# A minibinder at the surface of an F420-dependent oxidoreductase

A tryptophan on a helix, with other aromatic and polar side chains around it, marks this site on a bacterial PPOX class F420-dependent oxidoreductase. Its partner here is a 71-residue minibinder.

Target sequence: MAQMDRPQVDDFLAATRIAKLVTLNADGSPNVVPVWFEWDGAEALVFTTRTSAKVRRIRRDPRVALSVEEGVGVPEAWVSIEGTATVESAGAWSLIERLTPRYYDAVKARETLLSWGQMKDEWVVIRVEPARIRSSAPEG

Starting binder: SENALIILTEDDIPKLFEFAKSILKRYGSFIFINDAGEPVKVTEKSFKKMSEEEKNELLRYMKRMFKPLLQ

Modelled complex:
């Protein structure tokens, strides 16, 4: 197993995967939840509602981690991003429109976009700026 | 669910209903899909008057559509 080079990291993060987002509770202990994400070549983007617990945690303490990995039954590979997050409203609906059809089939994606589109002002983007990226993949 | 292990507790139910209330305050109404697959319009007035059966239908919809986002 070896670390990926940057093009390999970018390719791994560009593929559709469930990420695990780590944020910090008030007592400093970790919270971990699965999220959808987009890698833009420099930062990871996650959407959520403006009232979500993860938004409150990030506003209190912006340190985060985000992990993605291959599933069981394939050659082992993973990427871990450690850094800080900001929360912004701009671009949230566009992100939802890009990500929903990547994670859901066409029928479910349409239902989801119709439902969530009733409240377009409720969505925010968590923008993760990496401080450190770690990775592992099979050699060869 | 097939793609994630979600452990629900009774504490999660108030969060979903508080989210629904906040949407009603901000937008006036919203539409959900009941168990029969029918669109149902919800307002602040109709939300307050929901039967237990109607509340359960709304809760199932809210869990399917919004619970992961509120974590």

The tryptophan is target W116. Nothing here is measured in a laboratory: every structure and every effect is a computed prediction. Each mutant is compared with its parent, the best design so far.

## The helical face around target S115 and M119

The first mutant combines Y27F, F30L and Y61R. Binder Y27, in helix 1, lies against target M119 and E122, hydrogen bonding to E122 and the nearby backbone. Binder F30, in strand 1, grazes target Q118, while Y61, in helix 3, hydrogen bonds to target S115. What these mutations produce is far weaker predicted binding, and the parent stays. No reliable pose emerges. Losing both tyrosine hydroxyls may matter, but the mutations cannot be separated.

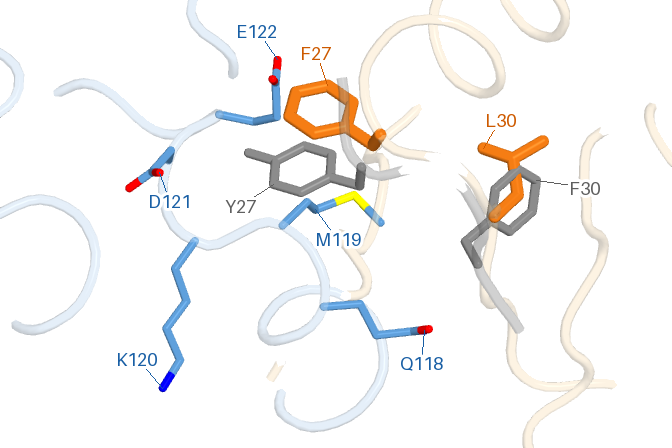
Y27F and F30L, laid onto the parent's pose near target Q118, M119 and E122, with old side chains gray, new ones orange and target residues blue. Here and below, any dashes link polar atoms that lie close in one sampled model; the text follows the consensus of the predictions, so the two can differ.

F30Y adds a hydroxyl to the ring that grazes target Q118. In the prediction, this mutant looks like a far better binder than the parent, and replaces it. Y30 hydrogen bonds to target S115 and rests against Q118 and M119. The hydroxyl probably anchors the ring where it can pack well.

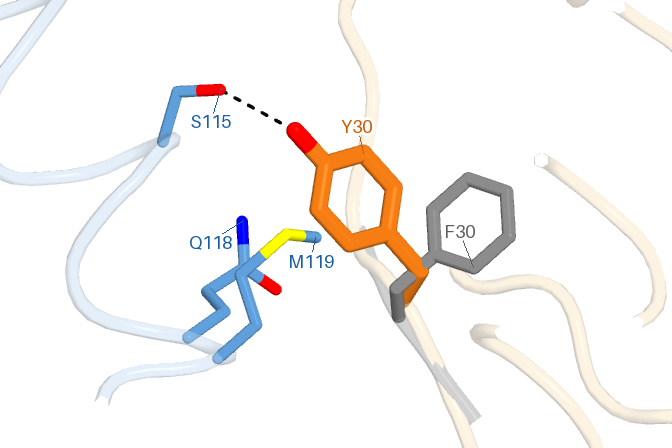
F30Y beside target S115, Q118 and M119.

## The binder's third helix, tail and outlying positions

L58E, M65L and L69F come together. In helix 3, L58 has no lasting target contact, while M65 touches target T112 and bonds through its backbone to W116. In the tail, L69 sits against target F47, W116 and W123, with backbone hydrogen bonds to T48 and K54. The combination yields a binder predicted to grip far less firmly, and it is dropped. With no trustworthy pose, the cause cannot be assigned.

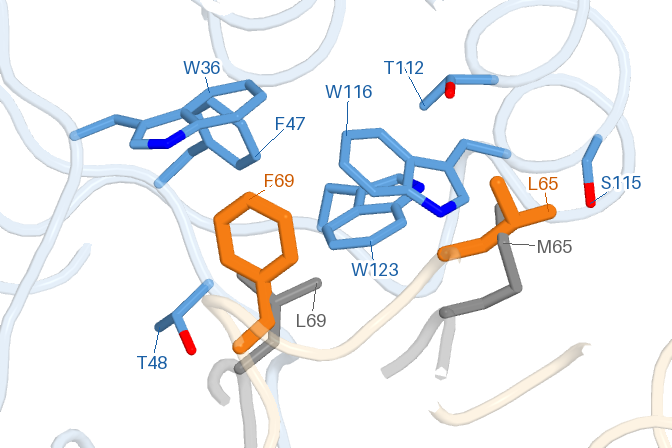
L69F and M65L with target F47, T112, W116 and W123.

R64K changes the helix 3 arginine that forms a salt bridge with target E111. Introducing it decreases predicted affinity, so R64 stays. Lysine keeps the bridge, but the binder shifts and its Y61 loses the hydrogen bond to target S115. Positive charge alone apparently does not preserve the parent's arrangement.

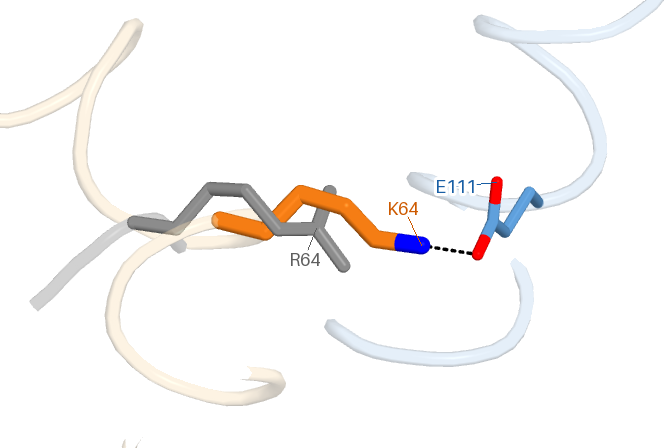
R64K beside target E111.

P68G and Q71D alter the tail. P68 only brushes target K54, while Q71 touches target V33 and hydrogen bonds through its backbone to K54. Next to the parent, this mutant is predicted to bind better, and both mutations are carried forward. The G68 backbone now bonds to target K54, and the D71 backbone keeps a link to K54 while adding target R57. Binder L69 trades its backbone bond with target K54 for one with T49, and binder Y61 loses its bond to target S115. Glycine may free the tail to settle, and aspartate may suit the basic surroundings, but neither is tested alone.

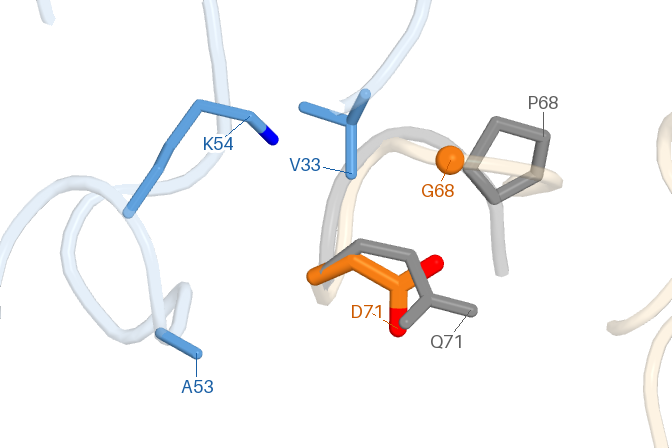
Q71D and P68G near target V33, A53 and K54.

L5G and A36K, in loops, accompany L16Y in helix 1. None of the old residues holds a steady contact with the target. What the set produces is tighter predicted binding, and it becomes the parent. The new residues make no steady contact either. Elsewhere, binder Y61 regains target S115 and binder L70 meets target T49, but the contacts do not explain how the mutations help.

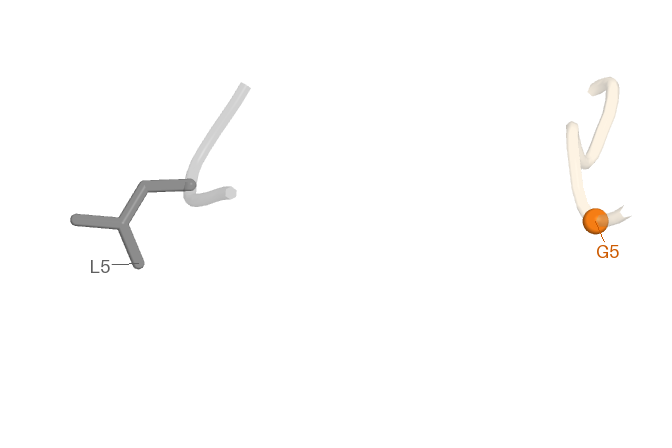
L5G, with the old binder laid onto the new pose and no target residue close enough to draw.

R64E reverses the charge paired with target E111, and G68S adds a small side chain where the backbone bonds to target K54. The modelled mutant looks like neither a better nor a worse binder, and the parent stays. E64 finds another salt bridge, with target K108. S68 keeps the K54 bond, touches target P34 and hydrogen bonds to its backbone. Having both charges nearby may let the target accommodate the reversal, although the mutations could also offset each other.

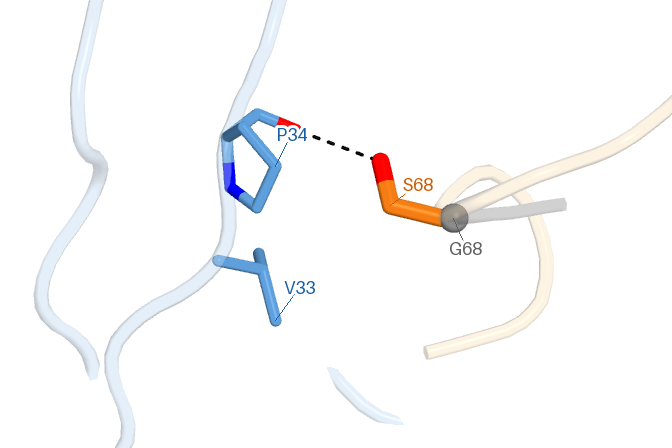
G68S beside target V33 and P34.

## The aromatic pocket of target F47, W116 and W123

The next mutant carries M65I, L69W and D71M. Binder M65 contacts target T112 and W116, L69 occupies the aromatic pocket, and the D71 backbone bonds to target K54 and R57. The result is a binder expected to grip far less firmly, and it is discarded. W69 lies outside the pocket, against target V33, P34 and V35. The M71 backbone bonds to target A53 instead, and I65 meets target E111 and W116. Tryptophan may be too bulky for the pocket, though its companions could share the blame.

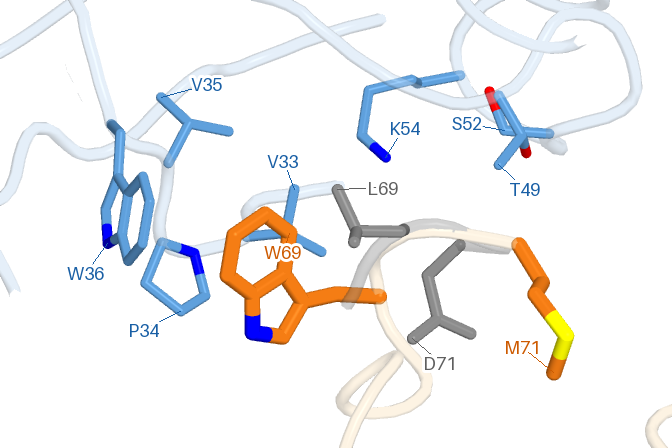
L69W and D71M with target V33, P34, V35 and K54.

L69F alone puts a phenyl ring where leucine meets target F47, W116 and W123. Introducing it leaves predicted affinity about unchanged, and leucine is kept. F69 retains those partners and the backbone bonds to target T48 and T49. This suggests that phenylalanine alone does not account for the loss seen alongside L58E and M65L, although that parent was different.

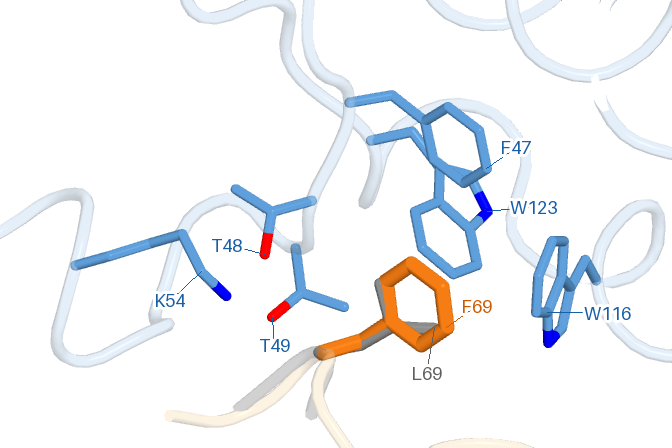
L69F among target F47, W116 and W123.

L69K replaces the same pocket leucine with a charged residue. Next to the parent, the mutant is computed to bind about equally well, and is not adopted. K69 meets the same aromatic residues and adds a hydrogen bond between its backbone and that of target T49. Its methylene chain probably stands in for leucine, and aromatic rings can accommodate a nearby cation.

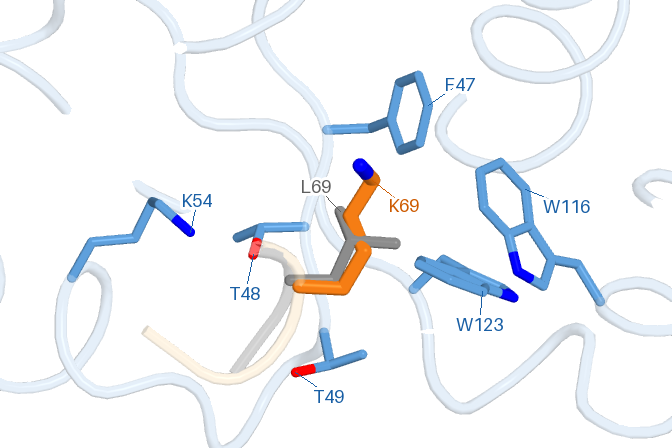
L69K among target F47, T49, W116 and W123.

L69M exchanges that leucine for an unbranched, nonpolar side chain. What it produces is essentially unaltered predicted binding, so the parent stands. M69 preserves the pocket contacts and backbone bonds. The pocket seems to accept several shapes of moderate bulk.

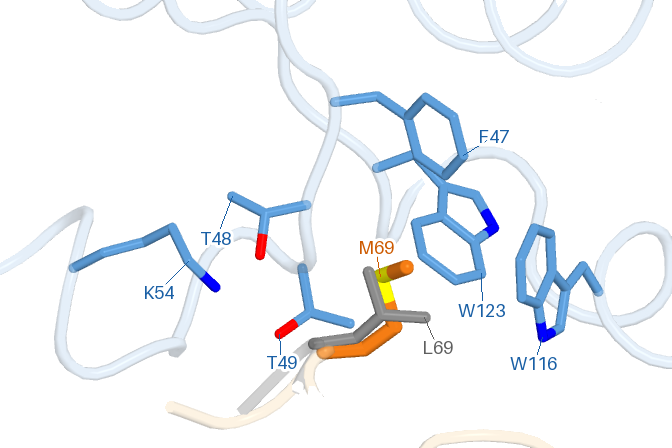
L69M among target F47, T48, W116 and W123.

## From target E122 across to K54

R26N shortens a helix 1 arginine that forms a salt bridge with target E122 but also lies against the positive target R50. The mutant looks neither better nor worse in the prediction, and R26 remains. N26 has no bridge and scarcely reaches R50. Lost attraction and relieved repulsion may roughly cancel.

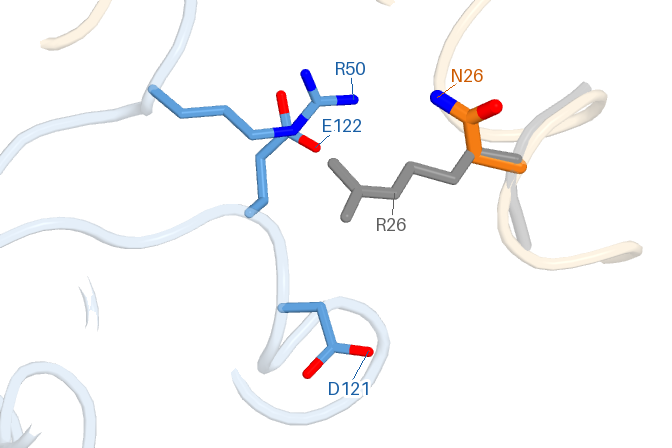
R26N near target R50, D121 and E122.

I33H, Y61Q and F66E are made together. I33, in strand 1, has no stable target contact, Y61 bonds to target S115, and F66, in helix 3, nestles against target W116, M119 and W123. They yield a binder predicted to grip far less firmly, which is set aside. The pose moves: E66 turns to target T48 and S52, H33 and Q61 hold no contact, and binder M65 takes over the vacated patch. A carboxylate is probably ill suited to that nonpolar surface, though F66E is not isolated.

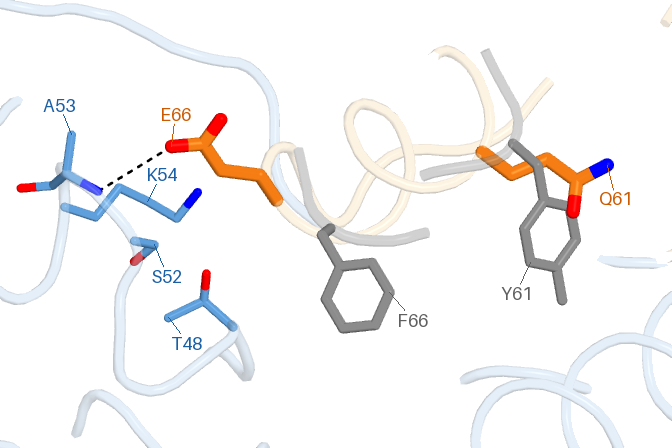
F66E and Y61Q, with the old binder laid onto the new pose, near target T48, S52, A53 and K54.

Y27M, Y61R and M65L span helices 1 and 3. Y27 packs against target M119, D121 and E122 and hydrogen bonds to E122. Binder Y61 bonds to target S115, and M65 contacts target T112 and W116. Introducing the set greatly decreases predicted affinity, and the parent is retained. M27 keeps only target M119, R61 finds no steady partner, and L65 lies against target S115 and W116. The lost tyrosine hydrogen bonds are a plausible cause, with individual shares unknown.

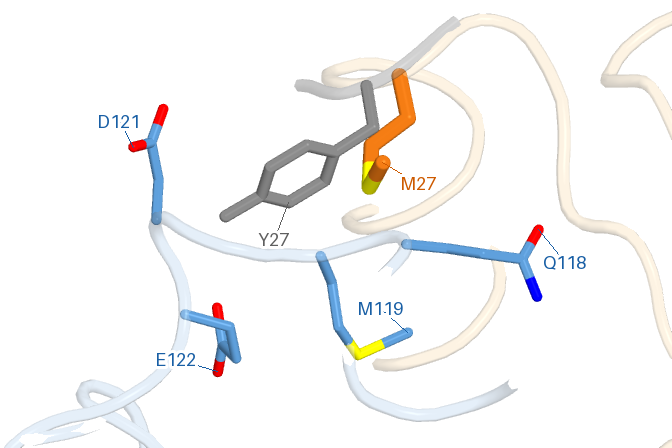
Y27M beside target Q118, M119, D121 and E122.

G68I places a branched side chain on the tail glycine whose backbone bonds to target K54. Next to the parent, it is predicted to bind worse, so glycine stays. I68 loses that bond and only skims target P34 and K54, while the backbone of binder L69 switches from target T49 to K54. Together with the proline and serine results, this suggests that the position suits a small, adaptable residue.

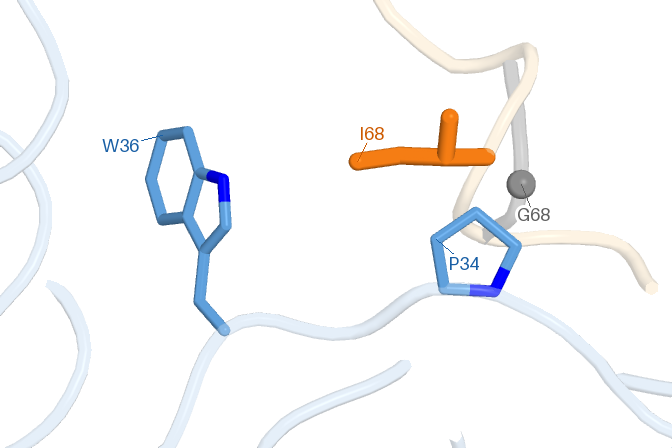
G68I near target P34 and W36.

F19T, Y30V and I33H alter helix 1 and strand 1. F19 rests on target T49, Y30 engages target S115, Q118 and M119, and I33 has no regular partner. What they produce is weaker predicted binding, and none is kept. T19 and H33 make no steady contact, V30 merely brushes target Q118, and binder F66 loses target W116. The smaller side chains at 19 and 30 probably cannot span the gaps the rings fill, though no single mutation can be blamed.

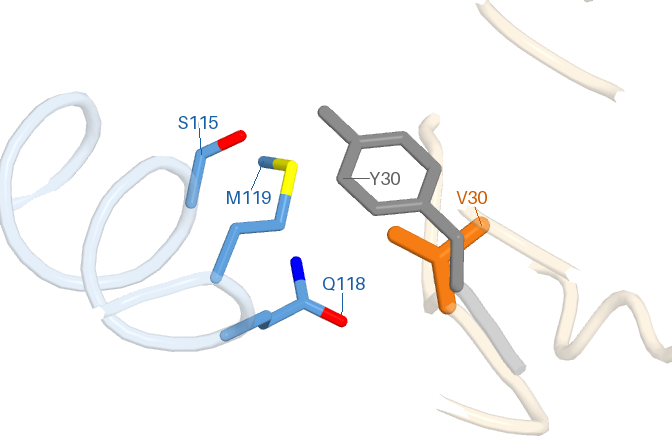
Y30V beside target S115, Q118 and M119.

R26I and Y27N change helix 1 neighbours: R26 contacts target R50 and E122, and Y27 covers target M119, D121 and E122. The modelled mutant looks like a worse binder than the parent, which stays. I26 hardly reaches its predecessor's partners, and N27 only hydrogen bonds to the backbone of target Q118. Since R26N alone changes little, loss of the tyrosine is the likelier cause.

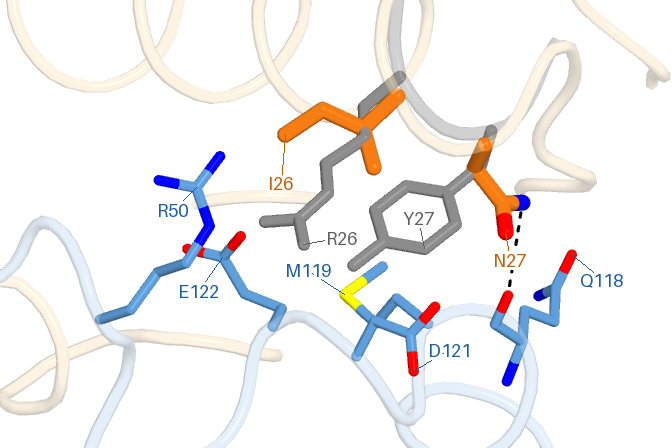
Y27N and R26I with target R50, Q118, M119 and E122.

## The interface as a whole

The best design carries L5G, L16Y, F30Y, A36K, P68G and Q71D. Its interface is modelled with confidence, and it is predicted to bind far better than the start.

Final binder: SENAGIILTEDDIPKYFEFAKSILKRYGSYIFINDKGEPVKVTEKSFKKMSEEEKNELLRYMKRMFKGLLD

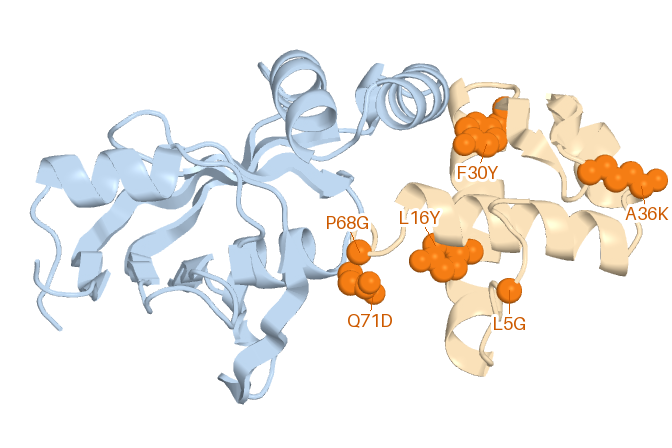
The final complex, with the target pale blue, the binder pale orange and side chains that differ from the start as orange spheres.

The predictions favor binder tyrosines that both pack and hydrogen bond along the target surface from S115 to E122. The evidence is clearest for Y30. Support for binder Y27, and for the hydroxyl of Y61, comes only from combined mutations, as does support for a nonpolar ring at 66 against target W116, M119 and W123. Binder F19 and M65 add packing whose separate worth is untested.

In the binder's tail, the predictions favor backbone hydrogen bonds to the target stretch from T48 to R57, with a small residue at 68 and possibly aspartate at 71. Leucine, phenylalanine, methionine and lysine serve about equally at 69. Salt bridges are a less dependable guide: binder position 26 can do without one, while at 64 arginine outperforms lysine although both form one. The predictions argue against isoleucine at 68 and, less directly, against tryptophan at 69, an acid at 66 and removal of the interface tyrosines.